Designing a minibinder for a Methylobacterium DUF6883 protein

The binder covers a helix and its neighbouring loops on the target, a DUF6883 domain-containing protein from Methylobacterium. This surface mixes small and nonpolar residues with acidic and basic side chains.

Target sequence: MHRLLAVGDYLPDVHCPLVKVTGYLLSPDPRVDGQGKRAFFEAFGFKREHPGALISALEIHGVENPVVRCRKDEWGFYWECSGPLKCPNGREPTVKTVWILRPGQEIPSLVTAVPD

Starting binder, 86 residues: MSKRARAREYVRKGSKRLLAALKAGDKEAADRILLKQLKFLARNKSRRAFRELMFAYYAGEPEVSDFEPSAKAQRMIERVKRRLRR

Predicted starting complex, target first:
Amino acid sequence: MHRLLAVGDYLPDVHCPLVKVTGYLLSPDPRVDGQGKRAFFEAFGFKREHPGALISALEIHGVENPVVRCRKDEWGFYWECSGPLKCPNGREPTVKTVWILRPGQEIPSLVTAVPD
Amino acid sequence: MSKRARAREYVRKGSKRLLAALKAGDKEAADRILLKQLKFLARNKSRRAFRELMFAYYAGEPEVSDFEPSAKAQRMIERVKRRLRR
């Protein structure tokens, strides 16, 4: 049974896979990171060599900021959360995180994270 | 004070000591503090406190250190994760 969370609600739990950080958000490959996501996160003190900080920060972000948009498609339910991201340099830039709950999954997983 | 509020307070205090040990480069002390916090969270379940603890550790870890916790700490992290999913 899918959880139907609306705008203004909070996700009870989220999961940020390691590969989403090392292979996407902090990817050294310009074909993967054509939008400069790595440069953004590195400016705030995140490092690909220490992915746990970004994983932890995104998982905090996804449960401590309210849902600002939700949608559904053939792949599952999506929630977007917006608010401050805890960063190693002590700054808290506004970030949007996108989470998907696929059929058969119990915990939404990260799709992307971008400056907001 | 609720269980979650108590866990957050405990972890907040421990995280200050953890960050100080990491900044001093005292990995042995940092590992001891981290393990103590994880042991507490295994018995006093709080997803929020666990996430705050993990962020404090990884954000405070010196640049030249291993990006993974000690083997003992890694095993305890997985143990806490399993208990939080129950």

The binder initially relies on its third helix, where R47 and R51 form salt bridges with target D13, and R48 with target E64. Further along, binder F55, Y58 and A59 lie against the target helix and an adjoining loop. All structures and outcomes here are computed, so even plausible effects on binding remain unmeasured.

Each round mutates the working design, the best binder so far. Mutations are carried forward only when the variant ranks better.

1. Problem: What follows from changing K to P at position 45 and E to K at position 61? Both sit in loops, where K45 has no lasting target contact and E61 grazes target H50. Solution: The modelled interface improves, and both mutations are kept. Their own contacts are unchanged, but binder R51 gains a salt bridge with target E59, and binder F55 reaches target F46. The benefit may be indirect, and neither mutation can be credited alone.

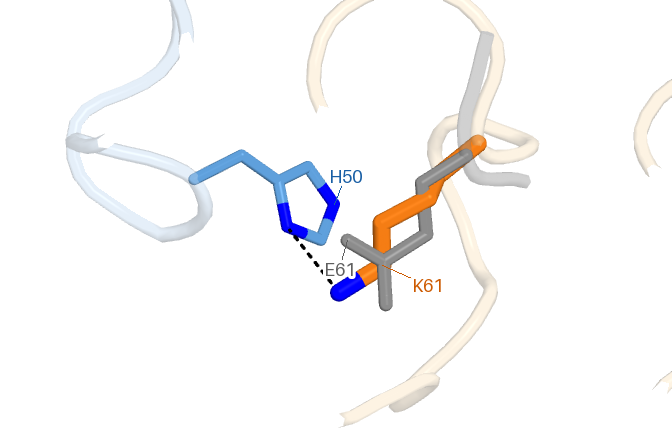
E to K at position 61 beside target H50, with the old side chain gray, the new one orange and target residues blue. Dashes in these pictures mark polar contacts in a single prediction; the text goes by what most predictions agree on, which may be fewer bonds.

2. Problem: E52 in the third helix brushes target I60, while loop residue E63 pairs with target K47. What if we change E to R at position 52 and E to D at position 63? Solution: The variant ranks worse. D63 keeps the salt bridge, and R52 forms one with target E64 but approaches the positive target K86. Binder R48 loses packing against target E64, as does binder F55 against target F46 and P88. Repulsion and looser packing may outweigh the new bridge.

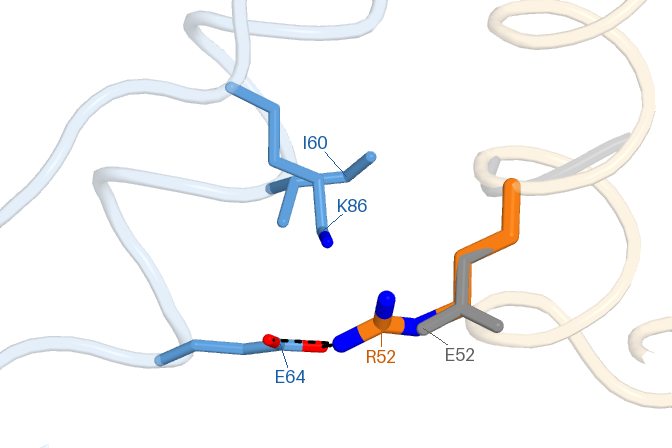
E to R at position 52, with target I60, E64 and K86.

3. Problem: Does R to D at position 85 matter, given that this tail residue has no regular contact with the target? Solution: The mutation is predicted to be beneficial and joins the working design. D85 finds no lasting partner either, so the contacts do not explain the gain.

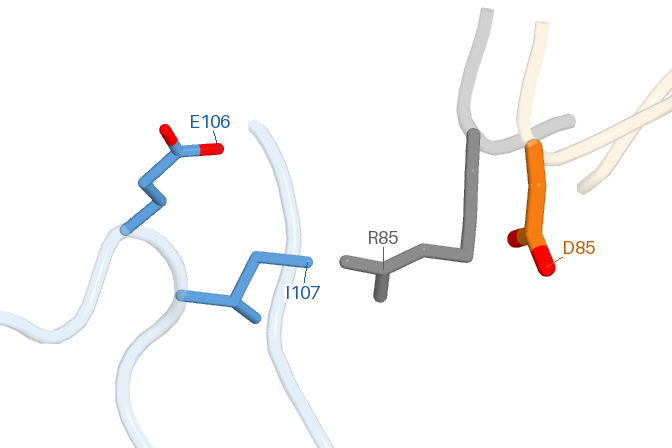
R to D at position 85, with target E106 and I107.

4. Problem: R51 forms salt bridges with target D13 and E59, hydrogen bonds to the V14 backbone and rests against E59 and I60. Binder E63 lies against target K47. How do R to I at position 51 and E to D at position 63 fare? Solution: They are predicted to weaken binding greatly, and the binder cannot be placed reliably. Isoleucine lacks arginine's charge, reach and hydrogen bond donors, making it the likelier cause, especially as D63 kept its contact in round 2.

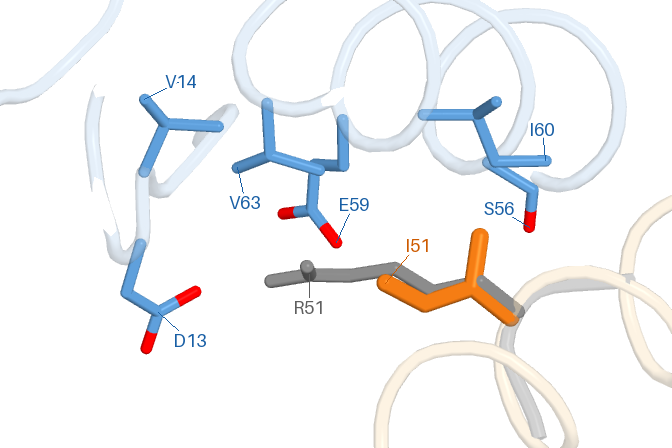
R to I at position 51, overlaid on the earlier pose, with target D13, V14, E59 and I60.

5. Problem: A59, in the third helix, sits against target P88. What does A to G at position 59 do? Solution: The design ranks far worse, with no dependable binding arrangement. Glycine removes the methyl group that meets the proline ring and makes the backbone more flexible, so both packing and helix stability may suffer.

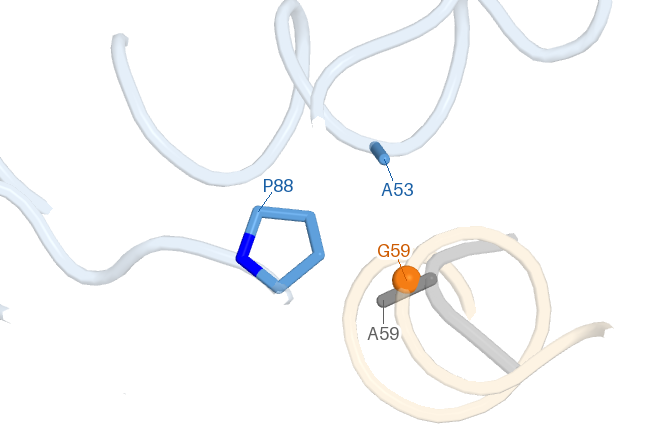
A to G at position 59, with target A53 and P88.

6. Problem: What about R to H at position 51 with P to Q at position 62? R51 engages target D13, V14, E59 and I60, while loop residue P62 has no consistent partner. Solution: The modelled interface deteriorates sharply. H51 still touches target E59 and I60 but loses the salt bridges and backbone hydrogen bond. Q62 hydrogen bonds to the backbone of target G45 and meets K47 and H50, apparently too little to replace arginine's polar network.

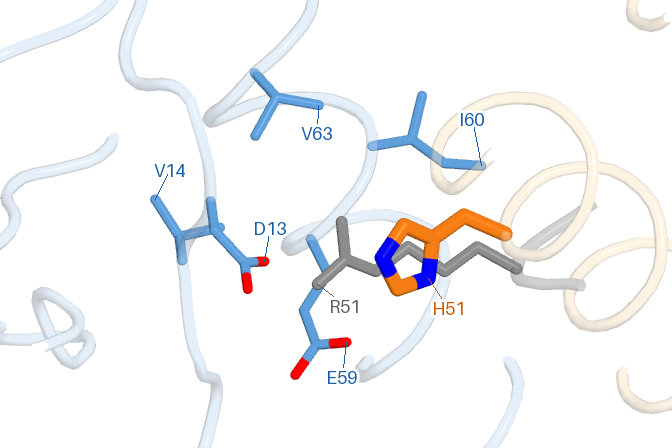
R to H at position 51, with target D13, V14, E59 and I60.

7. Problem: F55 nestles among target F46, A53, A57, K86, C87 and P88, and binder Y58 covers target G52 and A53. What happens with F to L at position 55 and Y to F at position 58? Solution: The pair is predicted to be strongly deleterious, leaving the binder's placement uncertain. Leucine may fill the site less well than a flat ring, though the lost hydroxyl at position 58 could also matter.

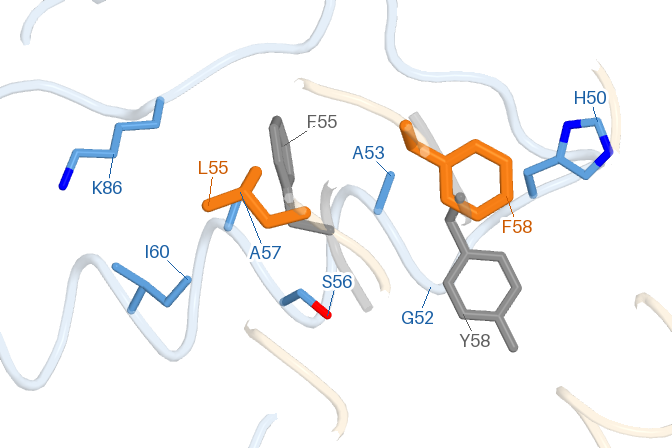
F to L at position 55 and Y to F at position 58, with target G52, A53, A57 and K86.

8. Problem: R47 forms a salt bridge with target D13. How does R to K at position 47 compare? Solution: The mutation is predicted to be neutral, so R47 stays. Lysine makes the same bridge, suggesting that either positive side chain serves here.

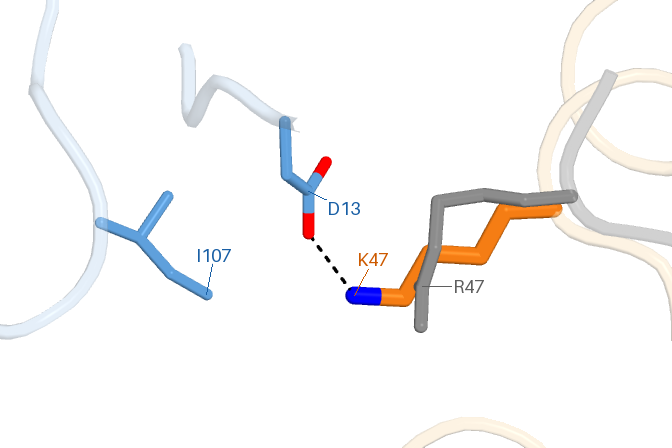
R to K at position 47, with target D13 and I107.

9. Problem: E63 rests against target K47. What is the effect of E to T at position 63? Solution: The ranking is essentially unchanged, and E63 remains. Threonine also lies against that lysine, so the contact does not seem to need a negative charge.

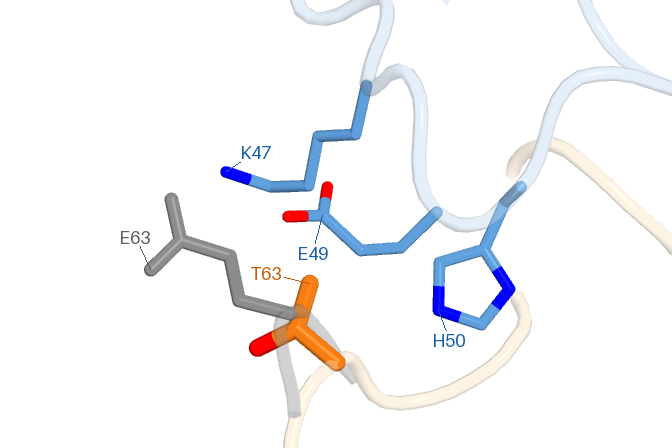
E to T at position 63, with target K47, E49 and H50.

10. Problem: E52 skims target I60, and F55 fills the site between target F46, A57 and P88. What comes of E to G at position 52 with F to Y at position 55? Solution: Together they are predicted to destabilize the complex severely, and no trustworthy pose emerges. Tyrosine's hydroxyl may be hard to bury, and glycine may loosen the helix. This round cannot separate the two.

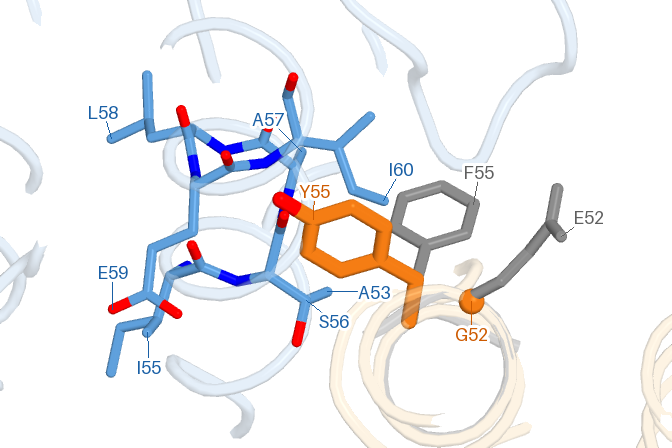
F to Y at position 55 and E to G at position 52, overlaid on the earlier pose, with target A53, S56, A57 and I60.

11. Problem: How does the binder respond to F to L at position 55 with E to R at position 63? F55 occupies the site by target F46 and P88, and binder E63 touches target K47. Solution: It ranks far worse, and its contacts cannot be assigned reliably. R63 might repel the target lysine, but the leucine shared with round 7 points toward loss of the ring.

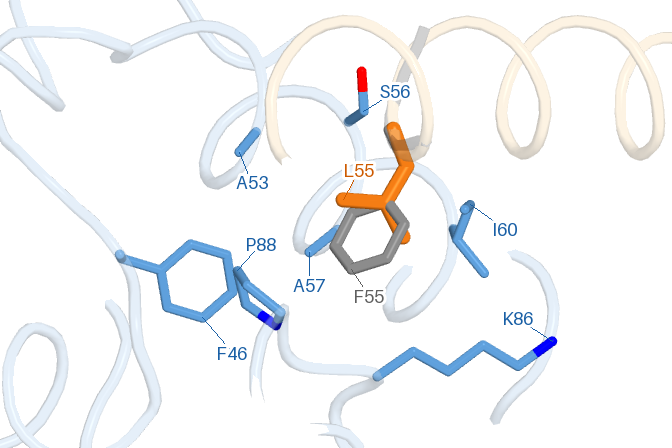
F to L at position 55, with target F46, A53, A57, K86 and P88.

12. Problem: R47 pairs with target D13, while F55 lies between the target helix and the loop bearing P88. What if we change R to Y at position 47 and F to G at position 55? Solution: Binding is predicted to weaken greatly, with the pose unresolved. Removing the phenylalanine side chain probably empties its site, and losing the charge at position 47 may add to the cost.

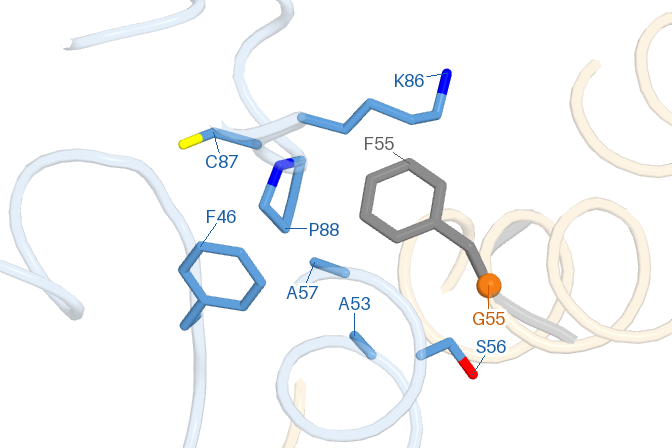
F to G at position 55, overlaid on the earlier pose, with target F46, A57, K86, C87 and P88.

13. Problem: In the third helix, R48 lies along target E64 and forms a salt bridge with it, while M54 grazes target S56. What do R to Y at position 48 and M to Y at position 54 bring? Solution: The modelled interface deteriorates. Y48 keeps the packing without the bridge, and Y54 remains marginal. Binder R8 now pairs with target E64, and binder P62 meets target K47 and H50, but these gains seem not to compensate.

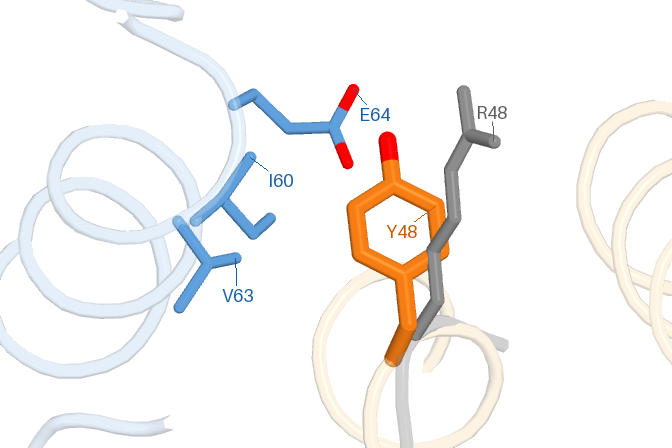
R to Y at position 48, with target I60, V63 and E64.

14. Problem: Neither L19 in the first helix nor I77 in the fourth contacts the target consistently. What follows from L to Y at position 19 and I to W at position 77? Solution: The modelled interface improves greatly, and both mutations enter the working design. Y19 hydrogen bonds to the backbone of target P88, while W77 has no lasting target contact. Binder E63 gains a backbone hydrogen bond with target H50 and touches target E49 despite their like charges. Tyrosine plausibly adds an anchor, though W77 could contribute through the binder's own fold.

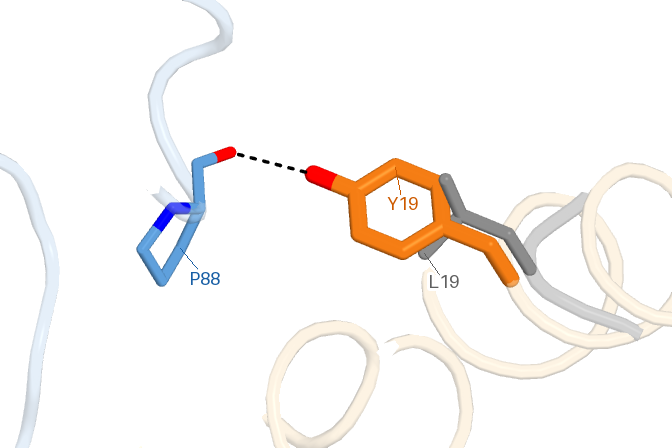
L to Y at position 19, with target P88.

15. Problem: K13, in the first helix, has no regular target partner. Does K to R at position 13 change anything? Solution: The variant ranks about the same and is set aside. R13 retains the charge and likewise makes no sustained contact, which fits a neutral result.

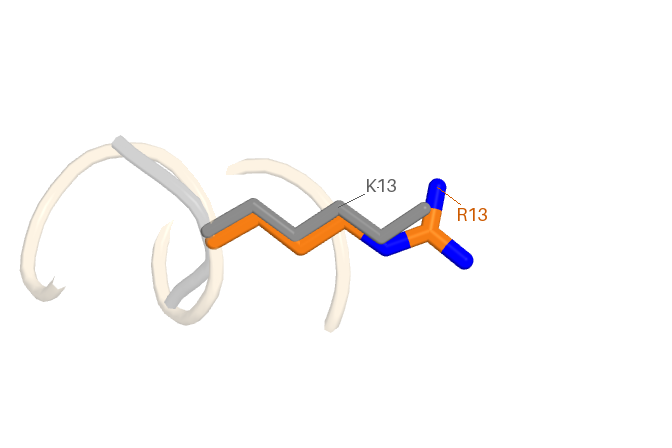
K to R at position 13, with no target residue near enough to draw.

16. Problem: R47 now only brushes target D13, and loop residue E68 has no persistent target contact. How do R to K at position 47 and E to K at position 68 fare? Solution: The pair is predicted to be neutral, and neither is kept. K47 forms a salt bridge with target D13, while K68 finds no partner on the target. As in round 8, lysine and arginine appear interchangeable at position 47.

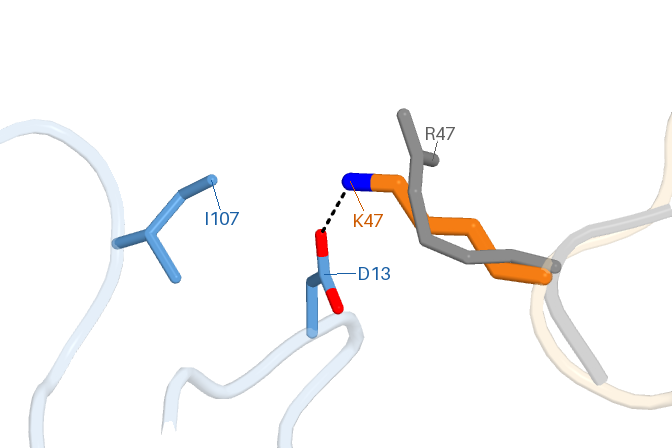
R to K at position 47, with target D13 and I107.

17. Problem: Y19 hydrogen bonds to the backbone of target P88, and K61 leans on target H50. What happens with Y to A at position 19 and K to Y at position 61? Solution: They are predicted to destabilize the complex substantially. Y61 still meets the histidine, but A19 loses the hydrogen bond. Binder F55 also loses its packing with target F46, and binder Y58 and P62 lose their respective packing and backbone hydrogen bond with target H50. This supports an anchoring role for Y19 without isolating it.

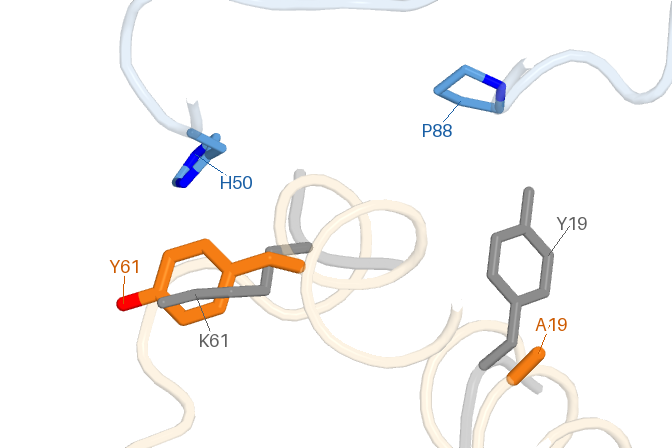
K to Y at position 61 and Y to A at position 19, with target H50 and P88.

18. Problem: A59 touches target P88, while the binder's terminal R86 has no stable target contact. What results from A to M at position 59 and R to V at position 86? Solution: The variant ranks far worse and has no reliable placement. Methionine may be too bulky here, though the valine's effect is not separated. Together with round 5, this suggests a space sized for alanine.

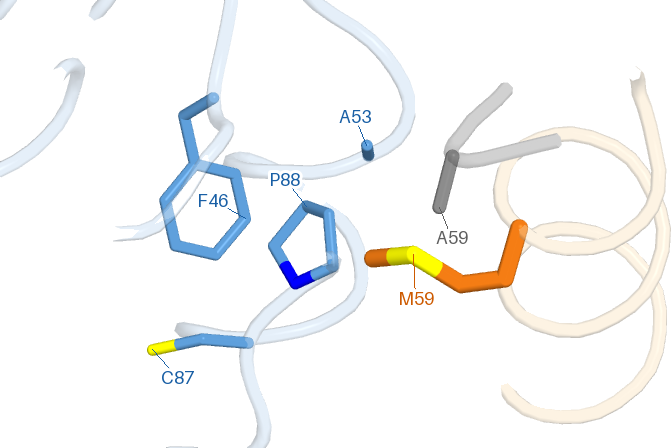
A to M at position 59, with target F46, A53, C87 and P88.

The best design is the one from round 14, which ranks far better than the start. It carries K to P at position 45, E to K at position 61, R to D at position 85, L to Y at position 19 and I to W at position 77.

Final sequence: MSKRARAREYVRKGSKRLYAALKAGDKEAADRILLKQLKFLARNPSRRAFRELMFAYYAGKPEVSDFEPSAKAQRMWERVKRRLDR

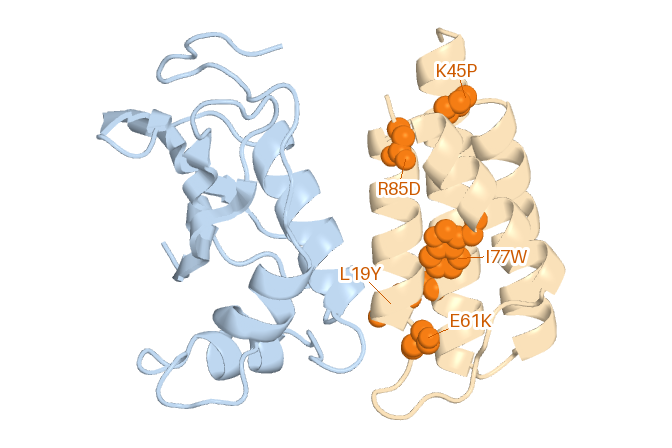
The final complex, with the target pale blue, the binder pale orange and side chains that differ from the start as orange spheres.

Against this target, the predictions favor a binder helix that combines a polar anchor with closely fitted nonpolar packing. That means arginine at position 51 for target D13, E59 and the V14 backbone, phenylalanine at position 55 for the site around target F46, A57 and P88, and alanine at position 59 against that proline. Binder R48 pairs with target E64, and binder Y58 covers target H50, G52 and A53. Of these positions, only 59 is tested alone.

Beyond that helix, the predictions favor tyrosine at position 19, reaching the target P88 backbone, alongside W77, with binder residues 61 to 63 lying by target H50. Lysine at position 47 and threonine at position 63 are tolerated where tried. The changes to avoid are those seen in poorly ranked variants, chiefly replacing R48 or R51 with uncharged residues, shrinking F55 or adding a hydroxyl to it, putting glycine or a bulky residue at position 59, placing a positive charge at position 52 near target K86, and removing Y19.